# Fitting a nanobody to proteasome assembly chaperone 4

Human proteasome assembly chaperone 4 helps build the core particle of the proteasome. The site considered here combines strands, whose backbone offers hydrogen bonds, with nearby loops and a helix bearing charged side chains.

Target sequence: MEGLVVAAGGDVSLHNFSARLWEQLVHFHVMRLTDSLFLWVGATPHLRNLAVAMCSRYDSIPVSTSLLGDTSDTTSTGLAQRLARKTNKQVFVSYNLQNTDSNFALLVENRIKEEMEAFPEKF

The binder is a nanobody, a single antibody domain, with this starting sequence: DVQLVESGGGLVQPGGSLRLSCVASGFEFKKAQMGWVRQAPGKGLEWVSDITLSGNPFYADSVKGRFAISRDNAKNTLYLQMNRLKPEDTAVYYCARHSYYYDSSSDDDDYIAGQGTQVTVSS

Predicted starting complex, target first:
Amino acid sequence: MEGLVVAAGGDVSLHNFSARLWEQLVHFHVMRLTDSLFLWVGATPHLRNLAVAMCSRYDSIPVSTSLLGDTSDTTSTGLAQRLARKTNKQVFVSYNLQNTDSNFALLVENRIKEEMEAFPEKF
Amino acid sequence: DVQLVESGGGLVQPGGSLRLSCVASGFEFKKAQMGWVRQAPGKGLEWVSDITLSGNPFYADSVKGRFAISRDNAKNTLYLQMNRLKPEDTAVYYCARHSYYYDSSSDDDDYIAGQGTQVTVSS
Repeated sequence: MEGLVVAAGGDVSLHNFSARLWEQLVHFHVMRLTDSLFLWVGATPHLRNLAVAMCSRYDSIPVSTSLLGDTSDTTSTGLAQRLARKTNKQVFVSYNLQNTDSNFALLVENRIKEEMEAFPEKF
Repeated sequence: DVQLVESGGGLVQPGGSLRLSCVASGFEFKKAQMGWVRQAPGKGLEWVSDITLSGNPFYADSVKGRFAISRDNAKNTLYLQMNRLKPEDTAVYYCARHSYYYDSSSDDDDYIAGQGTQVTVSS
């Protein structure tokens, strides 16, 4: 996989936090790389529902693709696309929560956006 | 040093109301998700309510519609308005902050809590 970024030092930043959204404790792990973000969201230590999105400087809608998981579950691709647009970065998202409710996914996304506003240097 | 100091507990009859306060220091209050947990006599901790950085509240089913969480970022203070209190609400109430961590095992706690304030609902 030639796209794998090796974090051998330099400007790699880690930002980890948790939040209770409804009855679910959700963990968030953010790795900031040069012009890229990797976001893991979940309650169990899996790497599933993995997607990537990136902005084109010519299109307002980021290009996204699913890398792992069920293609009918668009949570990771949708989240990656929206975060890529917001940050103007390549964004990887792995969404690892069993709750598939779209309203819950919106709460997760809003919590990420709150964190971005509070700690912009971590994204 | 992080400090969370709860107050406002007391003895109240069923159906009564109390307002809990929690004054925070030693961290950027406005950047933290805050919450309340409680411990009834002889029982474990029970989650009560959380409020996000932007003021979005969440409640356990047992208190939904009766309790209202709020925050005043200018005063570094978290509140819990408790209405229509029941004997089952008798507990020590703790103000809690979600902890930040990175992949270090030394900071895996999800909450940092104060010393608590006693609420007793009894006729």

Residues are numbered sequentially along each chain, without an antibody numbering scheme. All structures and binding outcomes here are computed predictions, and none comes from an experiment. Each trial makes one or more substitutions in the working design, the best so far, and is compared with it.

## The binder's first and second loops

What happens on changing the binder's threonine 52 to arginine? The predicted effect is negative, so threonine stays. Thr52 hydrogen-bonds to the target's Glu114, and arginine might seem a natural partner for that acid. Yet the variant cannot be placed reliably, perhaps because the long side chain does not fit where a short one does.

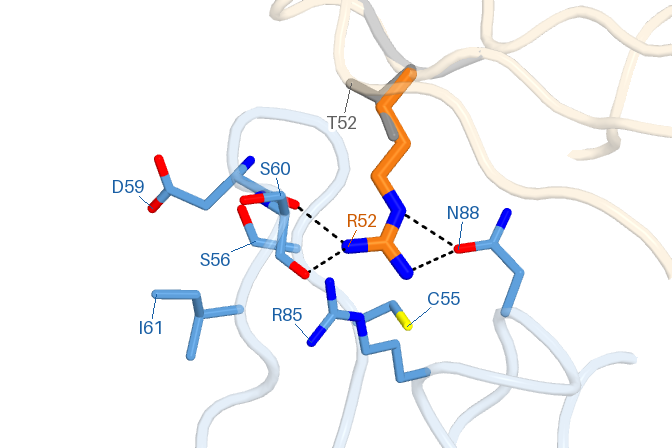
Threonine 52 to arginine, with the old binder overlaid on the new pose, the old side chain gray, the new one orange, and target residues including Asp59, Ile61 and Arg85 blue. The close-ups each come from a single predicted structure, whose polar contacts are dashed; the text goes by what most predictions agree on, which may be fewer bonds.

How does the design fare on changing aspartate 50 to tyrosine? This has a negative predicted effect and is dropped. The binder's Asp50 rests against the target's Arg20, while tyrosine yields no dependable model. Losing a negative charge beside arginine could matter, as could the added bulk.

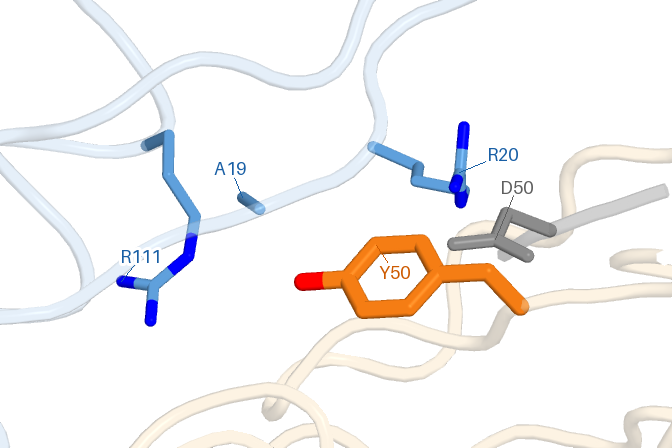
Aspartate 50 to tyrosine, with the target's Ala19, Arg20 and Arg111.

What about lysine 31 to arginine? The predicted effect is about neutral, and the working design keeps lysine. Lys31 lies against the target's Ala118 and Phe119 and hydrogen-bonds to the Ala118 backbone. Arginine is also long and positive, which may explain the tolerance, but its contacts are uncertain.

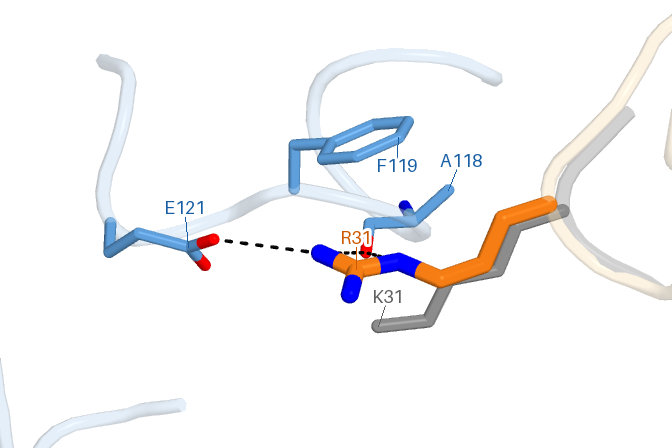
Lysine 31 to arginine, with the target's Ala118, Phe119 and Glu121.

## Around the target's Arg20 and Glu114

In the binder's third loop, what comes of changing aspartate 110 to tyrosine? The predicted effect is positive, and Tyr110 enters the working design. Aspartate only grazes the target's Ser18, whereas tyrosine hydrogen-bonds to the target's Arg20. The longer side chain appears to reach a partner that the short one misses.

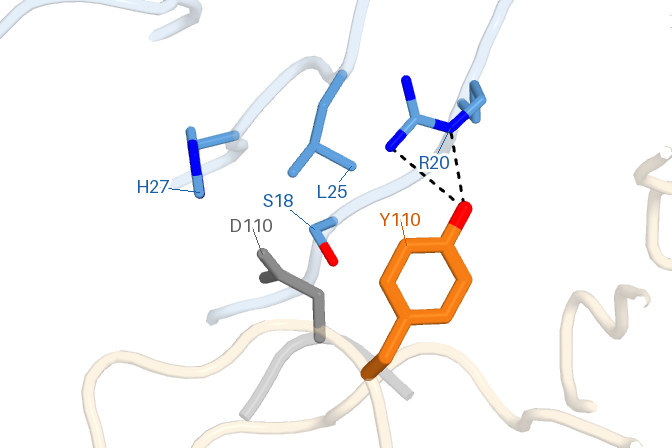
Aspartate 110 to tyrosine, with the target's Ser18, Arg20, Leu25 and His27.

With Tyr110 in place, what does threonine 52 to glutamate do? Its predicted effect is strongly negative, and it is discarded. Threonine's hydrogen-bonding hydroxyl gives way to a longer, acidic side chain beside the target's Glu114. Repulsion and crowding are both plausible, though there is no trustworthy structure to check them against.

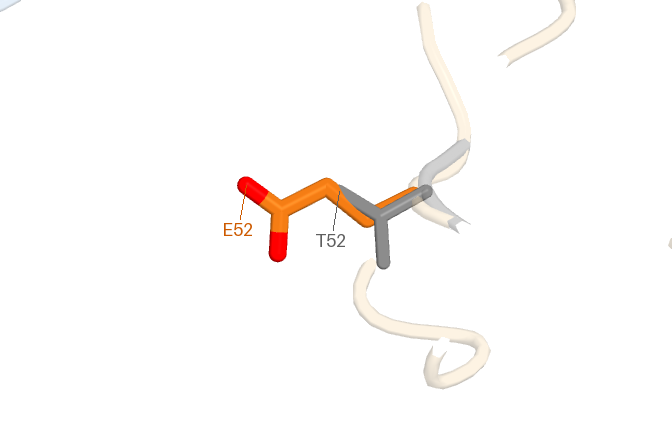
Threonine 52 to glutamate, with the old binder overlaid on the new pose and no target residue near enough to draw.

And threonine 52 to tyrosine? Here too the predicted effect is strongly negative, so Thr52 remains. Tyrosine has a hydroxyl to offer the target's Glu114, but carries it at the end of a large ring, and the binder's placement becomes uncertain. Since positive, negative and aromatic replacements all fare worse, their greater size is the likeliest shared problem.

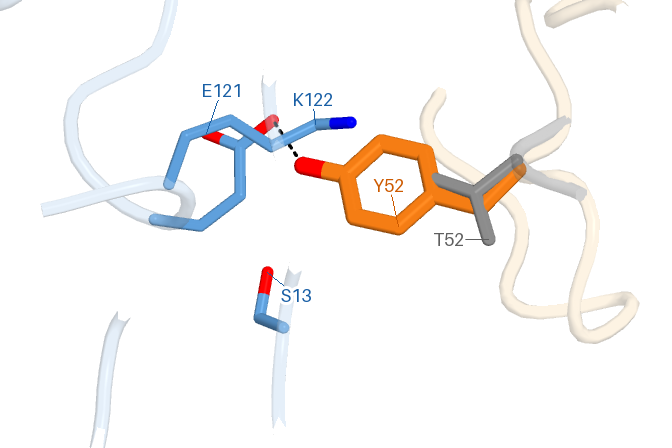
Threonine 52 to tyrosine, with the old binder overlaid on the new pose and the target's Ser13, Glu121 and Lys122.

## The third loop and binder positions 57 and 58

What follows from combining phenylalanine 58 to tyrosine, tyrosine 100 to glutamate and aspartate 109 to glycine? Together they have a strongly negative predicted effect, and none is kept. In the working design, Phe58 sits against the target's Leu21, Trp22 and Leu107, a hydrophobic patch. Tyr100 touches the target's His15, Phe17, Glu115 and Phe119 and hydrogen-bonds to Glu115, while Asp109 meets the target's Ser18 and Leu25. The variant has no reliable pose, and this trial alone cannot assign the blame.

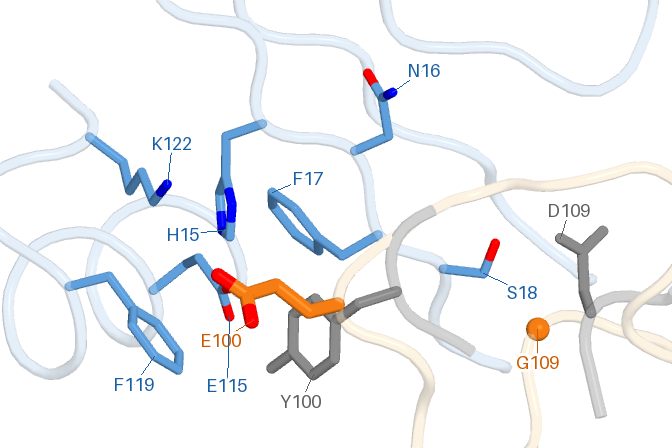
Tyrosine 100 to glutamate and aspartate 109 to glycine, with target residues including His15, Phe17, Ser18 and Glu115.

What does aspartate 109 to glycine do alone? The predicted effect is roughly neutral, and aspartate stays. Glycine gives up the contacts with the target's Ser18 and Leu25, and the loop trades others. The binder's Ser99 gains a backbone hydrogen bond with the target's Ser18, and its Tyr102 bonds to and touches the target's His15. Meanwhile the binder's His98 loses its bond to Ser18 and its contact with the target's Ala19, and its Tyr100 leaves His15. These gains and losses may cancel.

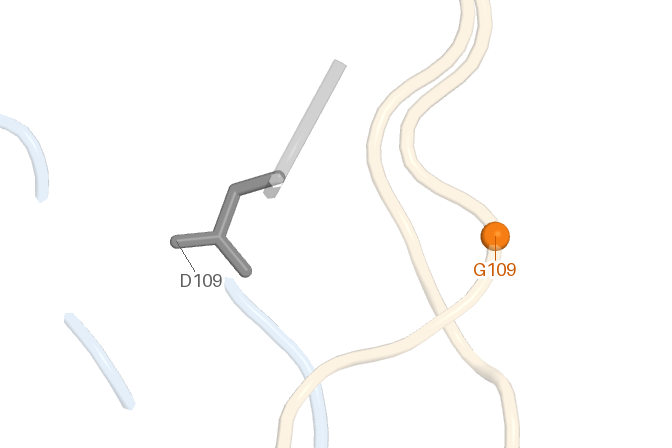
Aspartate 109 to glycine, with the old binder overlaid on the new pose and no target residue within drawing range.

How about aspartate 109 to threonine? The predicted effect is strongly negative, and the substitution is rejected. Losing aspartate's contacts with the target's Ser18 and Leu25 is an insufficient explanation, since glycine loses them too. Threonine's branched side chain might restrict the loop's shape, but without a dependable structure that is a guess.

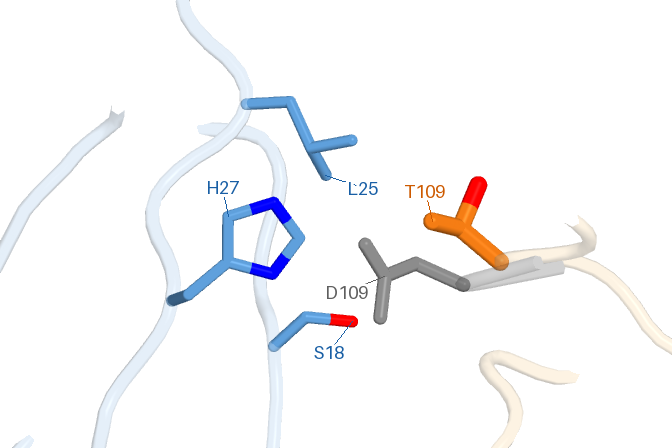
Aspartate 109 to threonine, with the target's Ser18, Leu25 and His27.

What results from tyrosine 100 to phenylalanine, which removes a hydroxyl? The effect is predicted to be negative, so tyrosine is retained. Tyr100 hydrogen-bonds to the target's Glu115 and nestles among His15, Phe17 and Phe119, whereas phenylalanine merely brushes the target's Asn16 and Phe119. The binder's Tyr101 also loses its backbone bond with Asn16, although its Tyr102 picks up contact with the target's His29. A polar tip at position 100 may help anchor the loop.

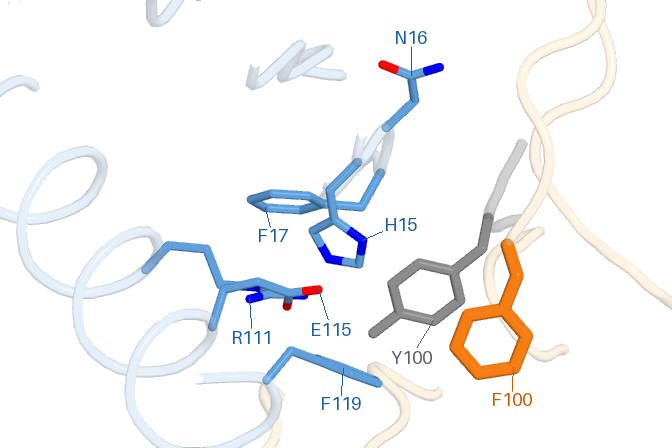
Tyrosine 100 to phenylalanine, with target residues including Asn16, Phe17, Glu115 and Phe119.

Suppose proline 57 to alanine accompanies tyrosine 100 to glutamate and aspartate 109 to glycine: what then? The predicted effect is close to neutral, leaving the working design unchanged. Neither residue at binder position 57 holds a lasting target contact. Glu100 finds a different seat, against the target's Asn16, Phe17, His27 and His29, with a hydrogen bond to His27. The backbone of Gly109 bonds to the target's Ser18. The binder's Tyr101 exchanges its backbone bond with Asn16 for bonding and packing with the target's Glu2, and its His98 leaves the target's Ala19.

The earlier triple substitution shares Glu100 and Gly109, so suspicion falls on its Tyr58, which brings a hydroxyl to a hydrophobic patch. That change is never tested alone, however, and Ala57 could be compensating here.

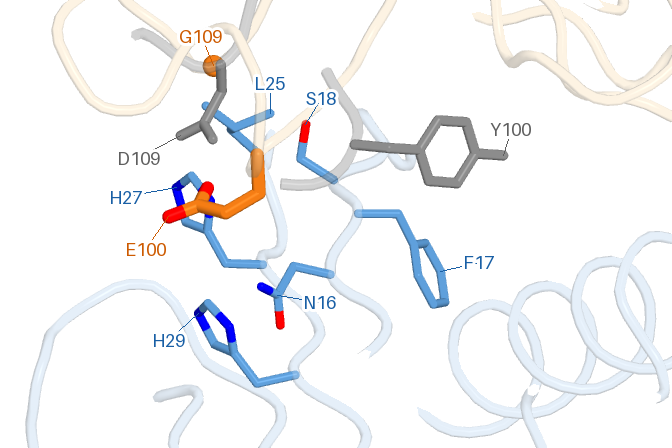
Tyrosine 100 to glutamate and aspartate 109 to glycine, with the old binder overlaid on the new pose and target residues including Asn16, Ser18, His27 and His29.

## Along the target's strand from Asn16 to Arg20

What is the consequence of changing glutamine 33 to phenylalanine? A strongly negative effect is predicted, and glutamine stays. Gln33 touches the target's Ala19 and bridges strand and helix, hydrogen-bonding to the Arg20 backbone and to Arg111. Phenylalanine's ring can make neither bond, which may be why no convincing pose emerges.

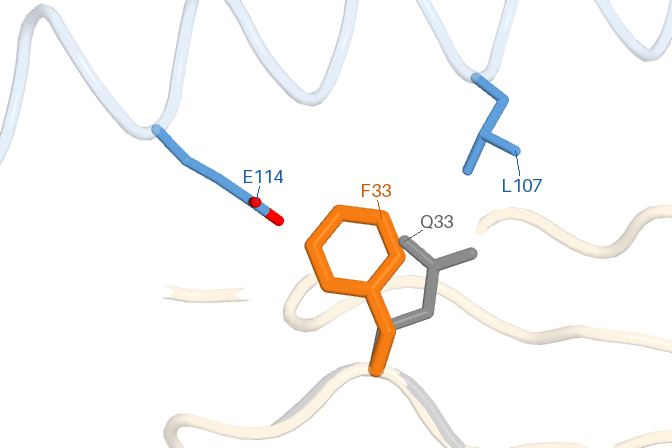
Glutamine 33 to phenylalanine, with the old binder overlaid on the new pose and the target's Leu107 and Glu114.

How do serine 54 to glycine, histidine 98 to threonine and tyrosine 102 to threonine fare together? Their predicted effect is positive, and all three join the working design. The pose shifts. Gly54 keeps a backbone bond to the target's Glu114 but gives up serine's other contacts there. His98 bonds to the target's Ser18 and lies along Ser18, Ala19 and Arg20, whereas Thr98 pairs backbone to backbone with Arg20. Thr102 pairs likewise with the target's Asn16, where Tyr102 has no stable contact beforehand.

Between them, the binder's Tyr100 gains backbone pairing and packing with Ser18, and its Ser99 meets Ala19. Elsewhere its Lys31 lets go of the target's Ala118, and its Gln33 of Ala19. The loop now runs along the target like an added strand of a sheet, which probably outweighs those losses, though no single substitution can take the credit.

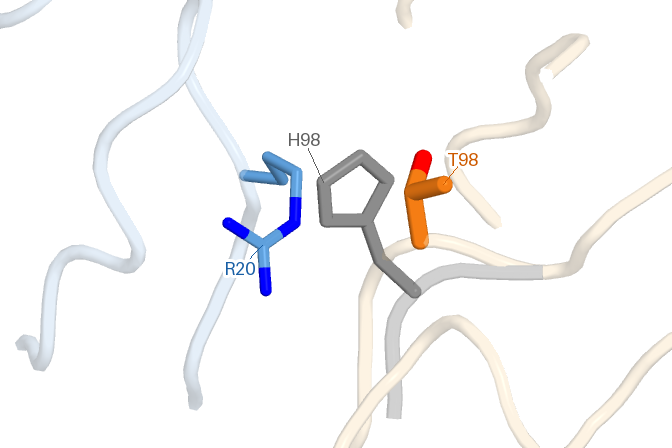
Histidine 98 to threonine, with the old binder overlaid on the new pose and the target's Arg20.

What if one of these is reversed, threonine 102 to tyrosine? The predicted effect is essentially neutral, so Thr102 stays. Tyrosine keeps the backbone pairing with the target's Asn16, packs against Asn16, Phe17, Ser18 and His29, and bonds to His27 and the Phe17 backbone. The binder's Tyr59 and Asp107 gain bonds to the target's Trp22 and His27 respectively, while its Phe58 loses packing with Trp22 and its Tyr100 with Ser18. Extra contacts need not improve predicted binding. The result also suggests that the preceding gain owes more to Gly54, Thr98 or both than to Thr102.

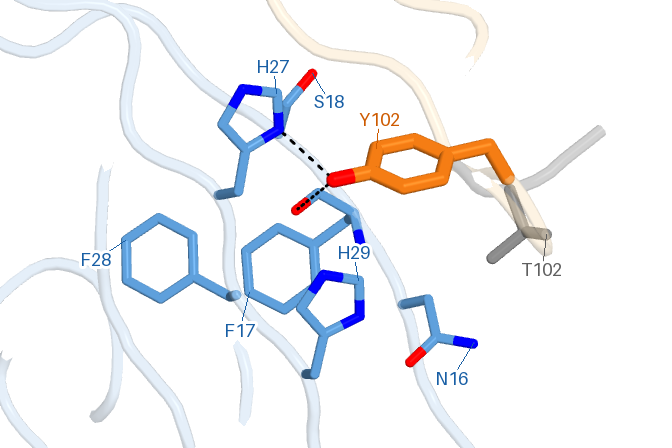
Threonine 102 to tyrosine, with target residues including Asn16, Phe17, His27 and His29.

What does tyrosine 110 to glutamate bring? The predicted effect is positive, and Glu110 is carried forward. By this stage Tyr110 simply leans on the target's Arg20, while glutamate forms a salt bridge with it. The original aspartate has the same charge but is shorter, so glutamate seems to succeed by combining charge with reach.

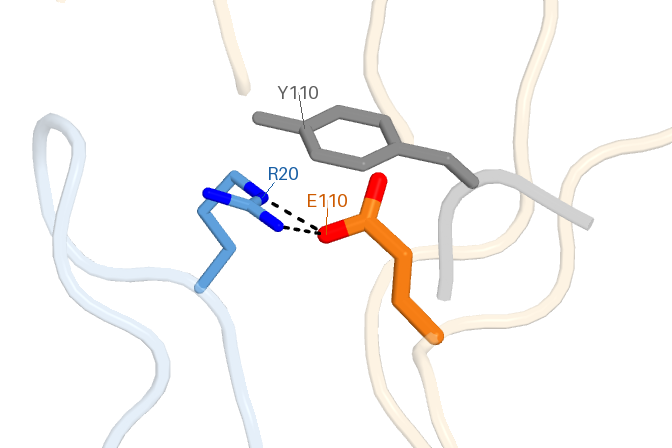
Tyrosine 110 to glutamate, with the old binder overlaid on the new pose and the target's Arg20.

## The interface as a whole

The best design overall carries serine 54 to glycine, histidine 98 to threonine, tyrosine 102 to threonine and aspartate 110 to glutamate. Against the start, the predicted effect is strongly positive, and the interface is modelled with confidence.

Final sequence: DVQLVESGGGLVQPGGSLRLSCVASGFEFKKAQMGWVRQAPGKGLEWVSDITLGGNPFYADSVKGRFAISRDNAKNTLYLQMNRLKPEDTAVYYCARTSYYTDSSSDDDEYIAGQGTQVTVSS

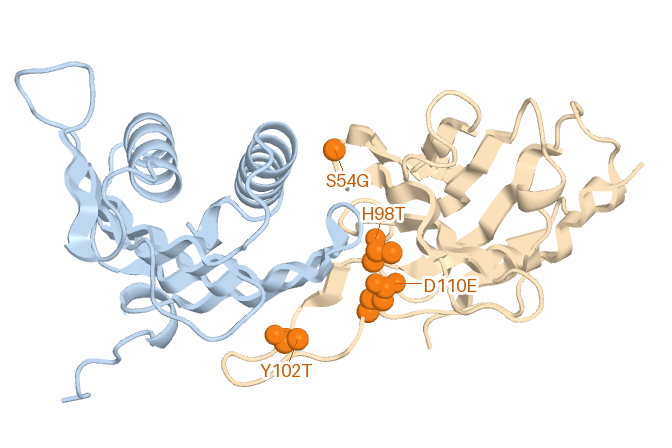
The whole final complex, with the target pale blue, the binder pale orange and the side chains that differ from the start as orange spheres.

The predictions favor a binder whose third loop pairs backbone to backbone with the target's strand, positions 98, 100 and 102 meeting Arg20, Ser18 and Asn16. Threonine and tyrosine serve about equally at 102. In this arrangement the binder's Tyr101 fills the patch once held by Tyr100, among the target's His15, Phe17, Glu115 and Phe119, which appears to suit a ring with a hydroxyl. Binder position 110 does best with an acid long enough to reach the target's Arg20.

Around that loop, the predictions favor keeping the binder's Gln33 as a polar bridge between strand and helix, a small Thr52 beside the target's Glu114, and probably Phe58 on the hydrophobic patch. They argue against larger side chains at binder position 52, phenylalanine at 33, tyrosine at 50 and threonine at 109, and, at least before the pose shifts, against removing the hydroxyl of Tyr100.